# Side-chain swaps in an antibody Fv modelled against rubredoxin

The starting design is an antibody Fv that sits against rubredoxin mainly through the first loop of its light chain, CDR-L1.

Target sequence: MTELNFQCKKCGREFDCEVGKISFPIEEDRPRFEKDIACPRCGILSMDEVWLTELGQTQLGAVFMSAE

Starting design: VH: QVQLVESGGGVVRPGRSLRLSCAASGFISRSYRSNWVRQAPGKGLEWVAYISRLGNKKYYRDSVKGRFTISRDDSKNTLYLQMNSLRTEDTAVYYCARLYIDVYKETGKVDFSEVWGLGTTVTVSS VL: DIVMTQSPLSLSVTPGEPASISCRSSQSVLLKKWVNILDWYLQKPGHSPQLLIYLASNRASGVPDRFSGSGSGTEYTLKISRVEAEDVGVYYCMQSREFPFTFGQGTKLEIK

The predicted pose of the binder on its target:
């Protein structure tokens, strides 16, 4: 169970979102999440509709280092 | 606060072996992803070896593969580097280091597991 | 292997003046468009290295706000807005995007 901290580009809200299992497919430009990113206010967002916060970047970096 | 202290360095002839230890003390709640990093006299930092949190993944720089083995004994909070077939090029100060940052699950705060030992000196000379 | 190239290799600064150190990687260290797996370390004379900046732009605990990091992909910069005497030492960038982990050559900062 993996939770990432995001900031919604639509409303500016920072939020935690459980994204499930994360993988880093070589052929893809983005990580792959098991679950959708959902802003509490705006609903489901694409990865281009969010920023990772400083905490989110640290969380994702930690997951990446664990996968290797 | 975690402290790392290396030991086991010394002066040896080429072809001999040494075993470095890195003892962890202070507040220790779990196993950490760990590394050995070395620094030859007057030179920069050079990564040597990595061991995963579970100990099931190990990686080495090419120049030490087959000669060095990283390992860990979690019951003693101690990281090891077994160095066989030592060469003069292995002469350096050896640091153990946790180069990885994690997040405390309960608070969401960053766990700065990044920490370096004091270093232990290995000199390989004839 | 990803080669990390620092510039300058040596830097002499008057106290209170800014300093800037660049780091270039031979391959991108940006993870999946989101996270730059690039850290900055300071090794003060006679000491072990210490983390200053992690993931390109985040200050480590206890690091003064006069230190800042920036960059993405293959080019990264460490800035010190006002150099103090305690800032002397050798600065290293490091990538951990892929094995083997690699450091830059180091930048020695001295007080003029």
């Amino acid at each position: 169970m993996t939770e990432l901290n995001f900031q919604c580009k639509k409303c500016g809200r920072e939020f935690d979102c459980e994204v499930g299992k994360i993988s880093f497919p070589i052929e893809e430009d983005r990580p792959r999440f098991e679950k959708d990113i959902a802003c509490p206010r705006c609903g489901i967002l694409s990865m281009d509709e969010v920023w990772l916060t400083e905490l989110g970047q640290t969380q994702l970096g930690a997951v990446f280092m664990s996968a290797e | 606060q975690v402290q790392l202290v290396e030991s086991g360095g010394g002066v040896v002839r080429p072809g001999r072996s040494l075993r470095l230890s890195c003892a962890a003390s202070g507040f220790i709640s779990r196993s950490y992803r760990s590394n050995w990093v070395r620094q030859a006299p007057g030179k920069g930092l050079e990564w040597v070896a990595y061991i995963s949190r579970l100990g099931n993944k190990k990686y080495y720089r090419d120049s030490v593969k087959g000669r060095f083995t990283i390992s860990r004994d979690d019951s003693k909070n101690t990281l090891y580097l077994q160095m066989n077939s030592l060469r003069t090029e292995d002469t350096a100060v050896y640091y153990c280091a946790r180069l990885y940052i994690d997040v405390y699950k309960e608070t969401g705060k960053v766990d700065f597991s990044e920490v370096w030992g004091l270093g232990t000196t290995v000199t390989v000379s004839s | 292997d990803i080669v990390m190239t620092q510039s300058p290799l040596s830097l002499s600064v008057t106290p209170g003046e800014p300093a800037s150190i660049s780091c270039r990687s031979s391959q991108s260290v940006l993870l999946k468009k989101w996270v730059n797996i690039l850290d900055w370390y300071l090794q003060k004379p006679g000491h072990s290295p210490q983390l200053l900046i992690y993931l390109a732009s985040n200050r480590a605990s206890g690091v003064p706000d006069r230190f800042s990091g920036s960059g993405s992909g293959t080019e990264y910069t460490l800035k010190i807005s006002r150099v103090e005497a305690e800032d002397v030492g050798v600065y290293y960038c490091m990538q951990s995007r892929e094995f083997p982990f690699t450091f830059g050559q180091g930048t020695k900062l001295e007080i003029k």

Numbering is sequential along each chain. VL W34 lies in a hydrophobic patch of target P31, F33, M47, V50, L52 and L60, while VL K32 and K33 meet the target loop spanning F24 to P31. Other VL residues, with VH Y100 and V110, rest along the target helix from Q57 to S66, and VH K57 reaches target E68. All structures are model-generated, and the binding effects are predicted from those interfaces rather than measured.

## Round 1: VL Y54D

VL Y54, a framework residue, only grazes target T58. Should Y54D be made, recognition of the target is predicted to deteriorate sharply. The variant cannot be placed reliably. So faint a contact hardly explains the loss, but the ring may support neighbouring loops in a way aspartate cannot.

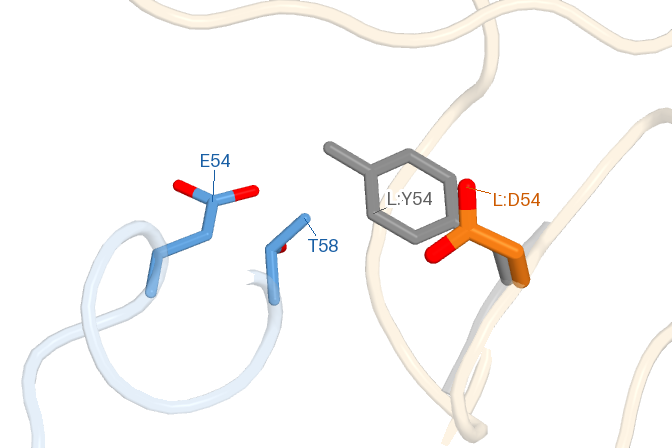
VL Y54D laid onto the earlier pose, with the old side chain gray, the new one orange, and target E54 and T58 blue. Each close-up shows one of several predicted models, with close polar atoms joined by dashes; some don't hold up in repeat predictions, and the text doesn't count them.

## Round 2: VL L55S

VL L55 in CDR-L2 rests against target T58. With L55S, predicted affinity is greatly diminished versus the running best. No dependable binding geometry emerges. Small, polar serine probably fails to cover the helix surface as leucine does.

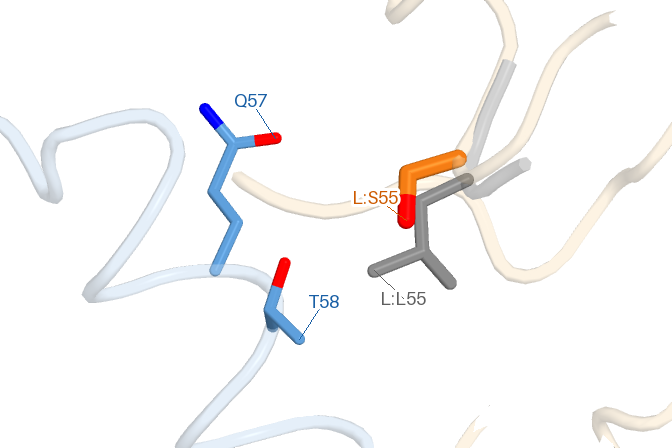
VL L55S laid onto the earlier pose, beside target Q57 and T58.

## Round 3: VL S96W

VL S96 in CDR-L3 lightly brushes target F64 and M65. Edited by S96W, the binder is expected to bind less strongly. Tryptophan packs against both residues, but VH Y100 loses its contact with target M65, suggesting that the large ring crowds an occupied surface.

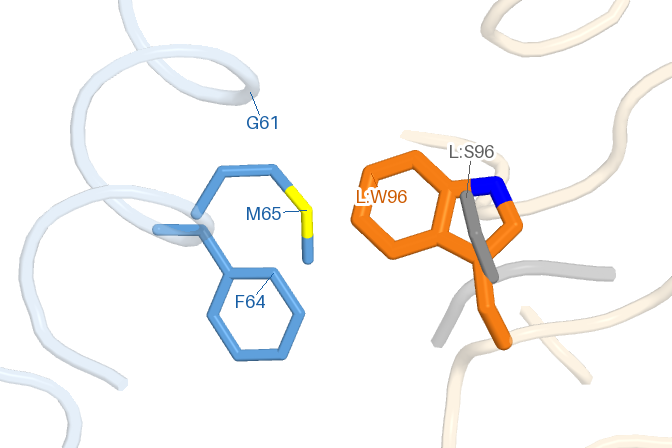
VL S96W with target G61, F64 and M65.

## Round 4: VL L31D + N58E + R97Y

VL L31 contacts target F24 and F64, VL N58 skims target E54, and VL R97 leans on target F64. The binder is altered by L31D + N58E + R97Y, and its modelled grip is thereby much loosened. Its position on the target becomes uncertain. Placing aspartate against phenylalanine rings is a plausible cost, although the swaps cannot be judged separately.

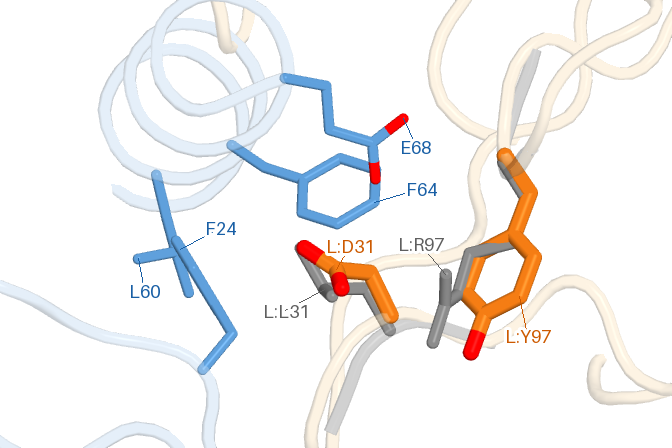
VL L31D and R97Y laid onto the earlier pose, with target F24, L60, F64 and E68.

## Round 5: VL K33Y

VL K33 in CDR-L1 lies against target D29 and R30, forming a salt bridge with D29. Should K33Y be made, recognition is predicted to deteriorate severely. The complex has no trustworthy arrangement. Tyrosine removes the charge, but the larger difficulty may be fitting a rigid ring between the closely engaged VL K32 and W34.

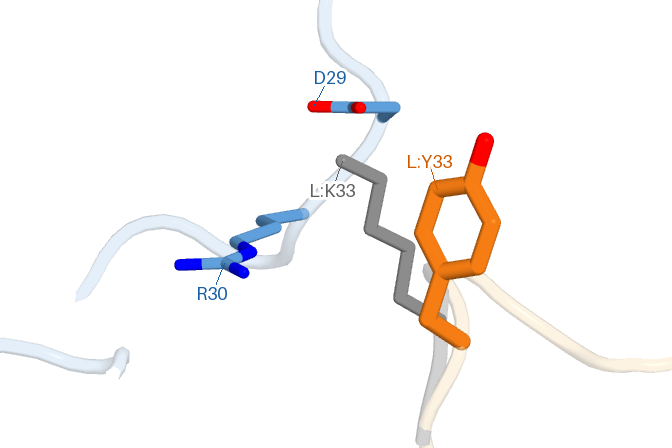
VL K33Y with target D29 and R30.

## Round 6: VH G108D

VH G108 in CDR-H3 makes no consistent contact with the target. With G108D, computed affinity falls far below that of the running best. The variant finds no convincing placement, and direct contacts do not explain why. The loop may need glycine's backbone freedom or lack room for a charged side chain.

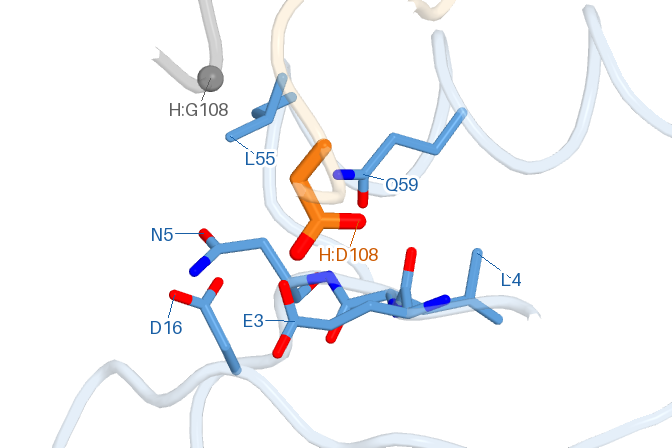
VH G108D laid onto the earlier pose, near target E3, L4, N5, D16, L55 and Q59.

## Round 7: VL V35W

VL V35 in CDR-L1 nestles against target Q57 and L60. Edited by V35W, the binder is expected to bind far less strongly. Its docking is left unresolved. A space that suits compact valine is probably too tight for tryptophan.

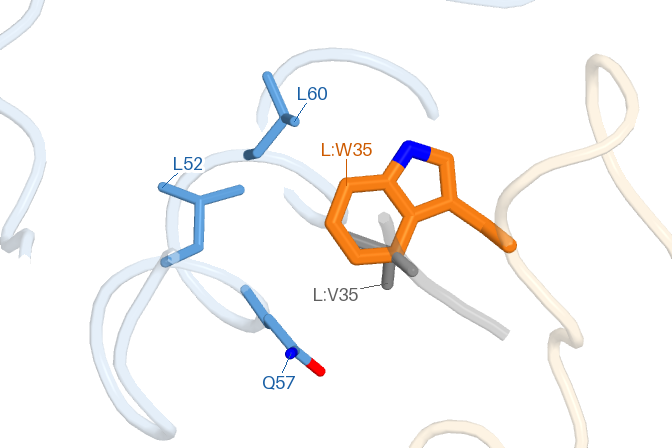
VL V35W with target L52, Q57 and L60.

## Round 8: VH N56S

VH N56 in CDR-H2 has no stable partner on the target. The binder is altered by N56S, and its predicted grip is thereby tightened. Serine forms a hydrogen bond to target E68, while VH Y100 loses contact with target M65. The short hydroxyl side chain seems better placed than the amide to meet the glutamate. This variant becomes the running best.

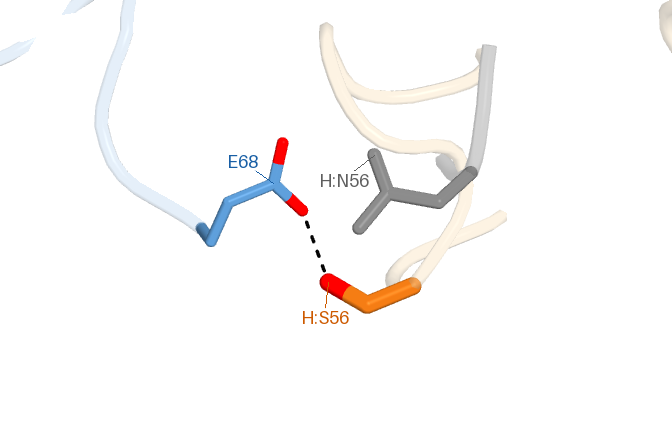
VH N56S with target E68.

## Round 9: VL K32R

VL K32 in CDR-L1 fits among target F24, D29, R30 and P31 and hydrogen-bonds to the backbone of target P25 and E28. Should K32R be made, recognition is predicted to deteriorate greatly. No well-defined complex results. Arginine keeps the charge, so shape probably matters: its broad, flat tip may not fit where lysine's compact amino group meets the backbone carbonyls.

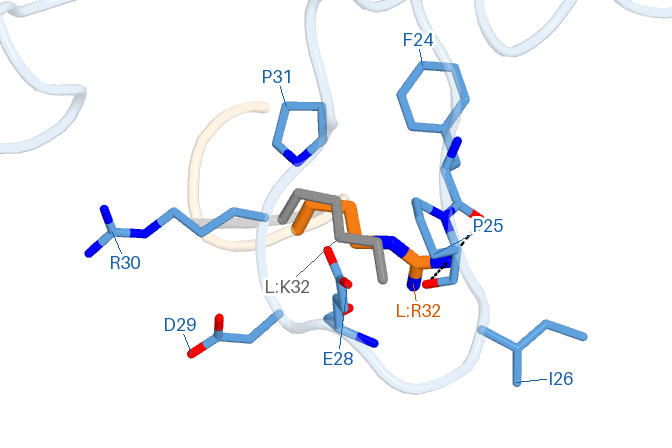
VL K32R with target F24, P25, I26, E28, D29, R30 and P31.

## Round 10: VL K32V

The same lysine, held against that target loop and its backbone, is swapped for valine. With K32V, predicted affinity is much diminished versus the running best. Valine still touches target D29, R30 and P31 but loses target F24 and the hydrogen bonds. VL K33 also loses its packing and salt bridge. Lysine's reach and amino group appear to hold the two loops together.

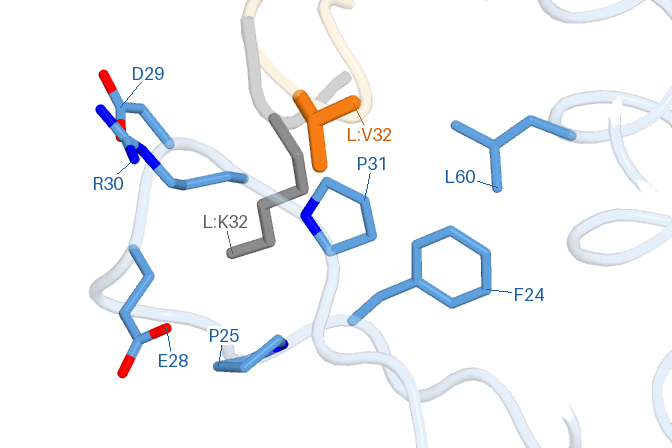
VL K32V with target F24, P25, E28, D29, R30, P31 and L60.

## Round 11: VH L99P

VH L99, at the base of CDR-H3, makes only glancing contact with target M65. Edited by L99P, the binder is expected to bind much less strongly. How it would sit is unclear. Proline restricts the backbone and removes an amide hydrogen, which could distort the whole loop.

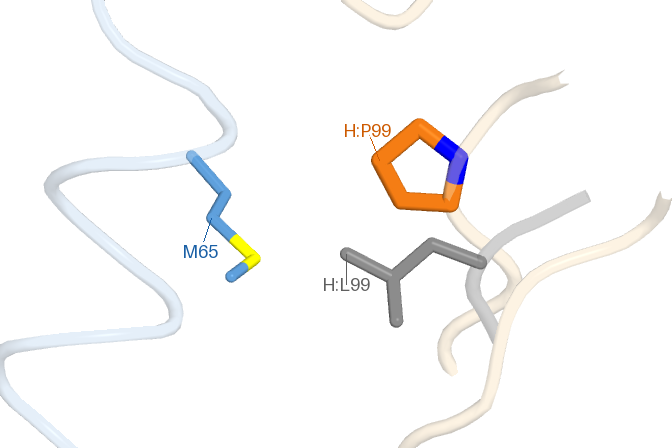
VH L99P with target M65.

## Round 12: VH S52D

VH S52 in CDR-H2 hydrogen-bonds to target E68. The binder is altered by S52D, and its modelled grip is thereby greatly loosened. Aspartate makes no lasting contact, and VH R53 and L54 lose their backbone hydrogen bonds to target E68, along with the packing of VH L54. VH Y100 regains target M65, which does not compensate. Replacing a hydrogen-bond donor with a negative charge probably repels the glutamate from this loop.

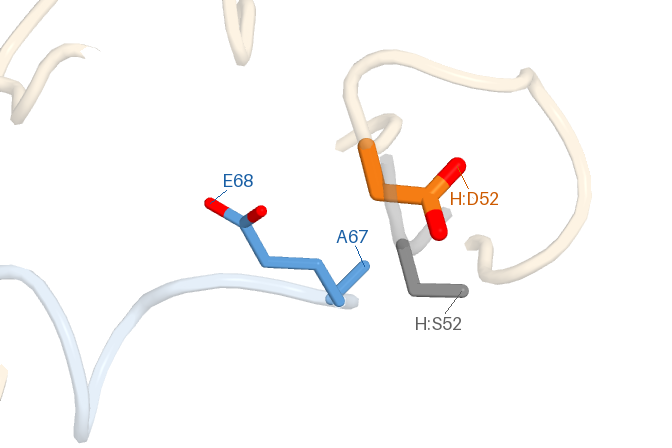
VH S52D with target A67 and E68.

## Round 13: VH V103T

VH V103 in CDR-H3 has no persistent target contact. Should V103T be made, recognition is predicted to improve. Threonine has none either, but the VH G108 backbone gains a hydrogen bond to target Q59, and VH F112 now meets target A62. The effect looks indirect, with a polar residue of similar size perhaps settling the loop against the helix. The swap joins VH N56S in the running best.

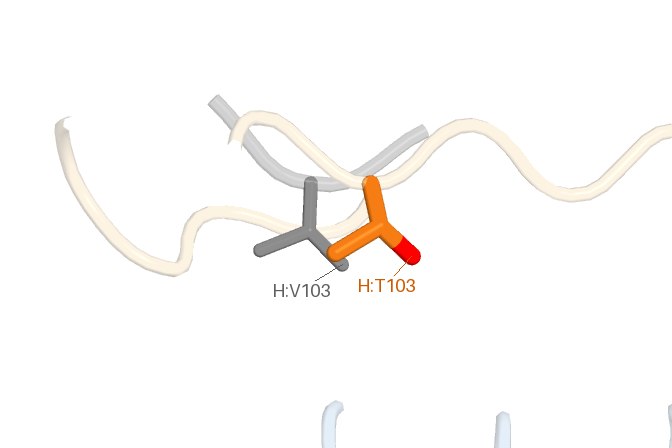
VH V103T, with no target residue close enough to be drawn.

## Round 14: VH S52Y

VH S52, still hydrogen-bonded to target E68, is swapped for tyrosine. With S52Y, computed affinity is diminished versus the running best. The ring lies against target A67 and E68, but the serine's hydrogen bond disappears, as does the bond from the VH S56 backbone to target E68. Added packing apparently cannot replace the close polar fit of a small hydroxyl side chain.

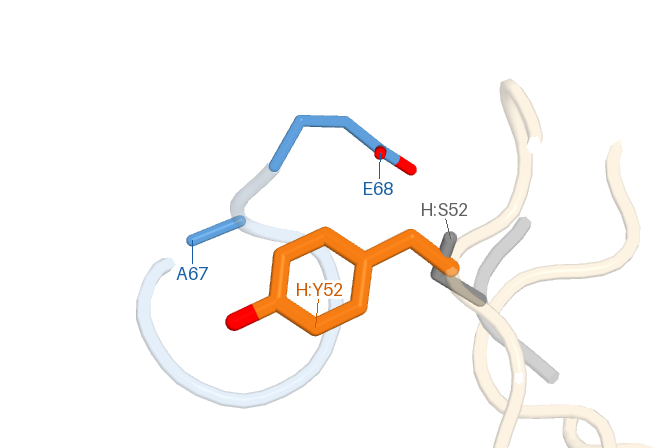
VH S52Y with target A67 and E68.

## Round 15: VH Y32E + VL K33G + VL R97L

VH Y32 in CDR-H1 has no regular target contact. VL K33 forms its salt bridge with target D29 but also lies close to the positive target R30, and VL R97 by now only grazes target F64. Edited by Y32E + K33G + R97L, the binder is expected to bind more strongly, and all three swaps are carried forward.

VH E32 hydrogen-bonds to target S66, VL L97 packs against target F64, and VL G33 keeps only faint contact with target D29 and R30. Packing is lost between VH I101 and target M65, VH V110 and target A62, and VL L55 and target T58. The new hydrogen bond, the better hydrophobic match and relief of charge repulsion may each contribute, but none is tested alone.

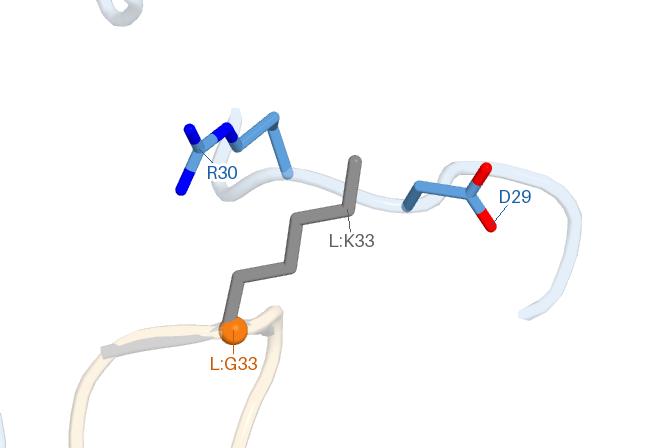
VL K33G with target D29 and R30.

## VH Y32E + N56S + V103T with VL K33G + R97L

The design from round 15 is the best overall and is predicted to bind far better than the start. Its interface is modelled with confidence.

Final design: VH: QVQLVESGGGVVRPGRSLRLSCAASGFISRSERSNWVRQAPGKGLEWVAYISRLGSKKYYRDSVKGRFTISRDDSKNTLYLQMNSLRTEDTAVYYCARLYIDTYKETGKVDFSEVWGLGTTVTVSS VL: DIVMTQSPLSLSVTPGEPASISCRSSQSVLLKGWVNILDWYLQKPGHSPQLLIYLASNRASGVPDRFSGSGSGTEYTLKISRVEAEDVGVYYCMQSLEFPFTFGQGTKLEIK

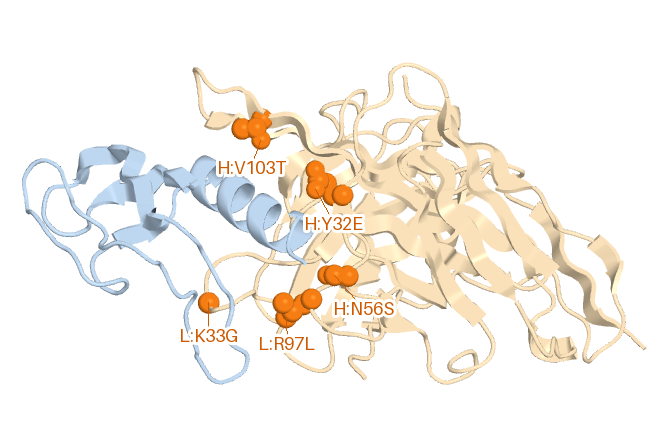
The whole final complex, with the target pale blue, the binder pale orange and the side chains that differ from the start as orange spheres.

The predictions favor a binder anchored by CDR-L1, with lysine at VL 32 reaching the backbone of target P25 and E28. Tryptophan at VL 34 fills the hydrophobic patch, although no alternative is tested there. Along the target helix, they favor moderately sized aliphatic residues: VL V35 against target Q57 and L60, and VL L31, I37 and L97 around target F64. CDR-H3 covers target T58, Q59, A62 and M65 through VH L99, I101, G108, V110 and F112, with threonine preferred to valine at VH 103. At the target's end, they favor serines at VH 52 and 56, which join the CDR-H2 backbone in holding target E68. VH E32, VL G33 and VL L97 are supported only as a set, in which the salt bridge to target D29 is dispensable.

The predictions disfavor large aromatic residues at VL 33, 35 and 96 and at VH 52, negative charge facing target E68, and even the conservative arginine at VL 32. They also favor keeping VL Y54, VL L55, VH L99 and VH G108, where a swap can be very costly despite modest or absent contacts in the starting design.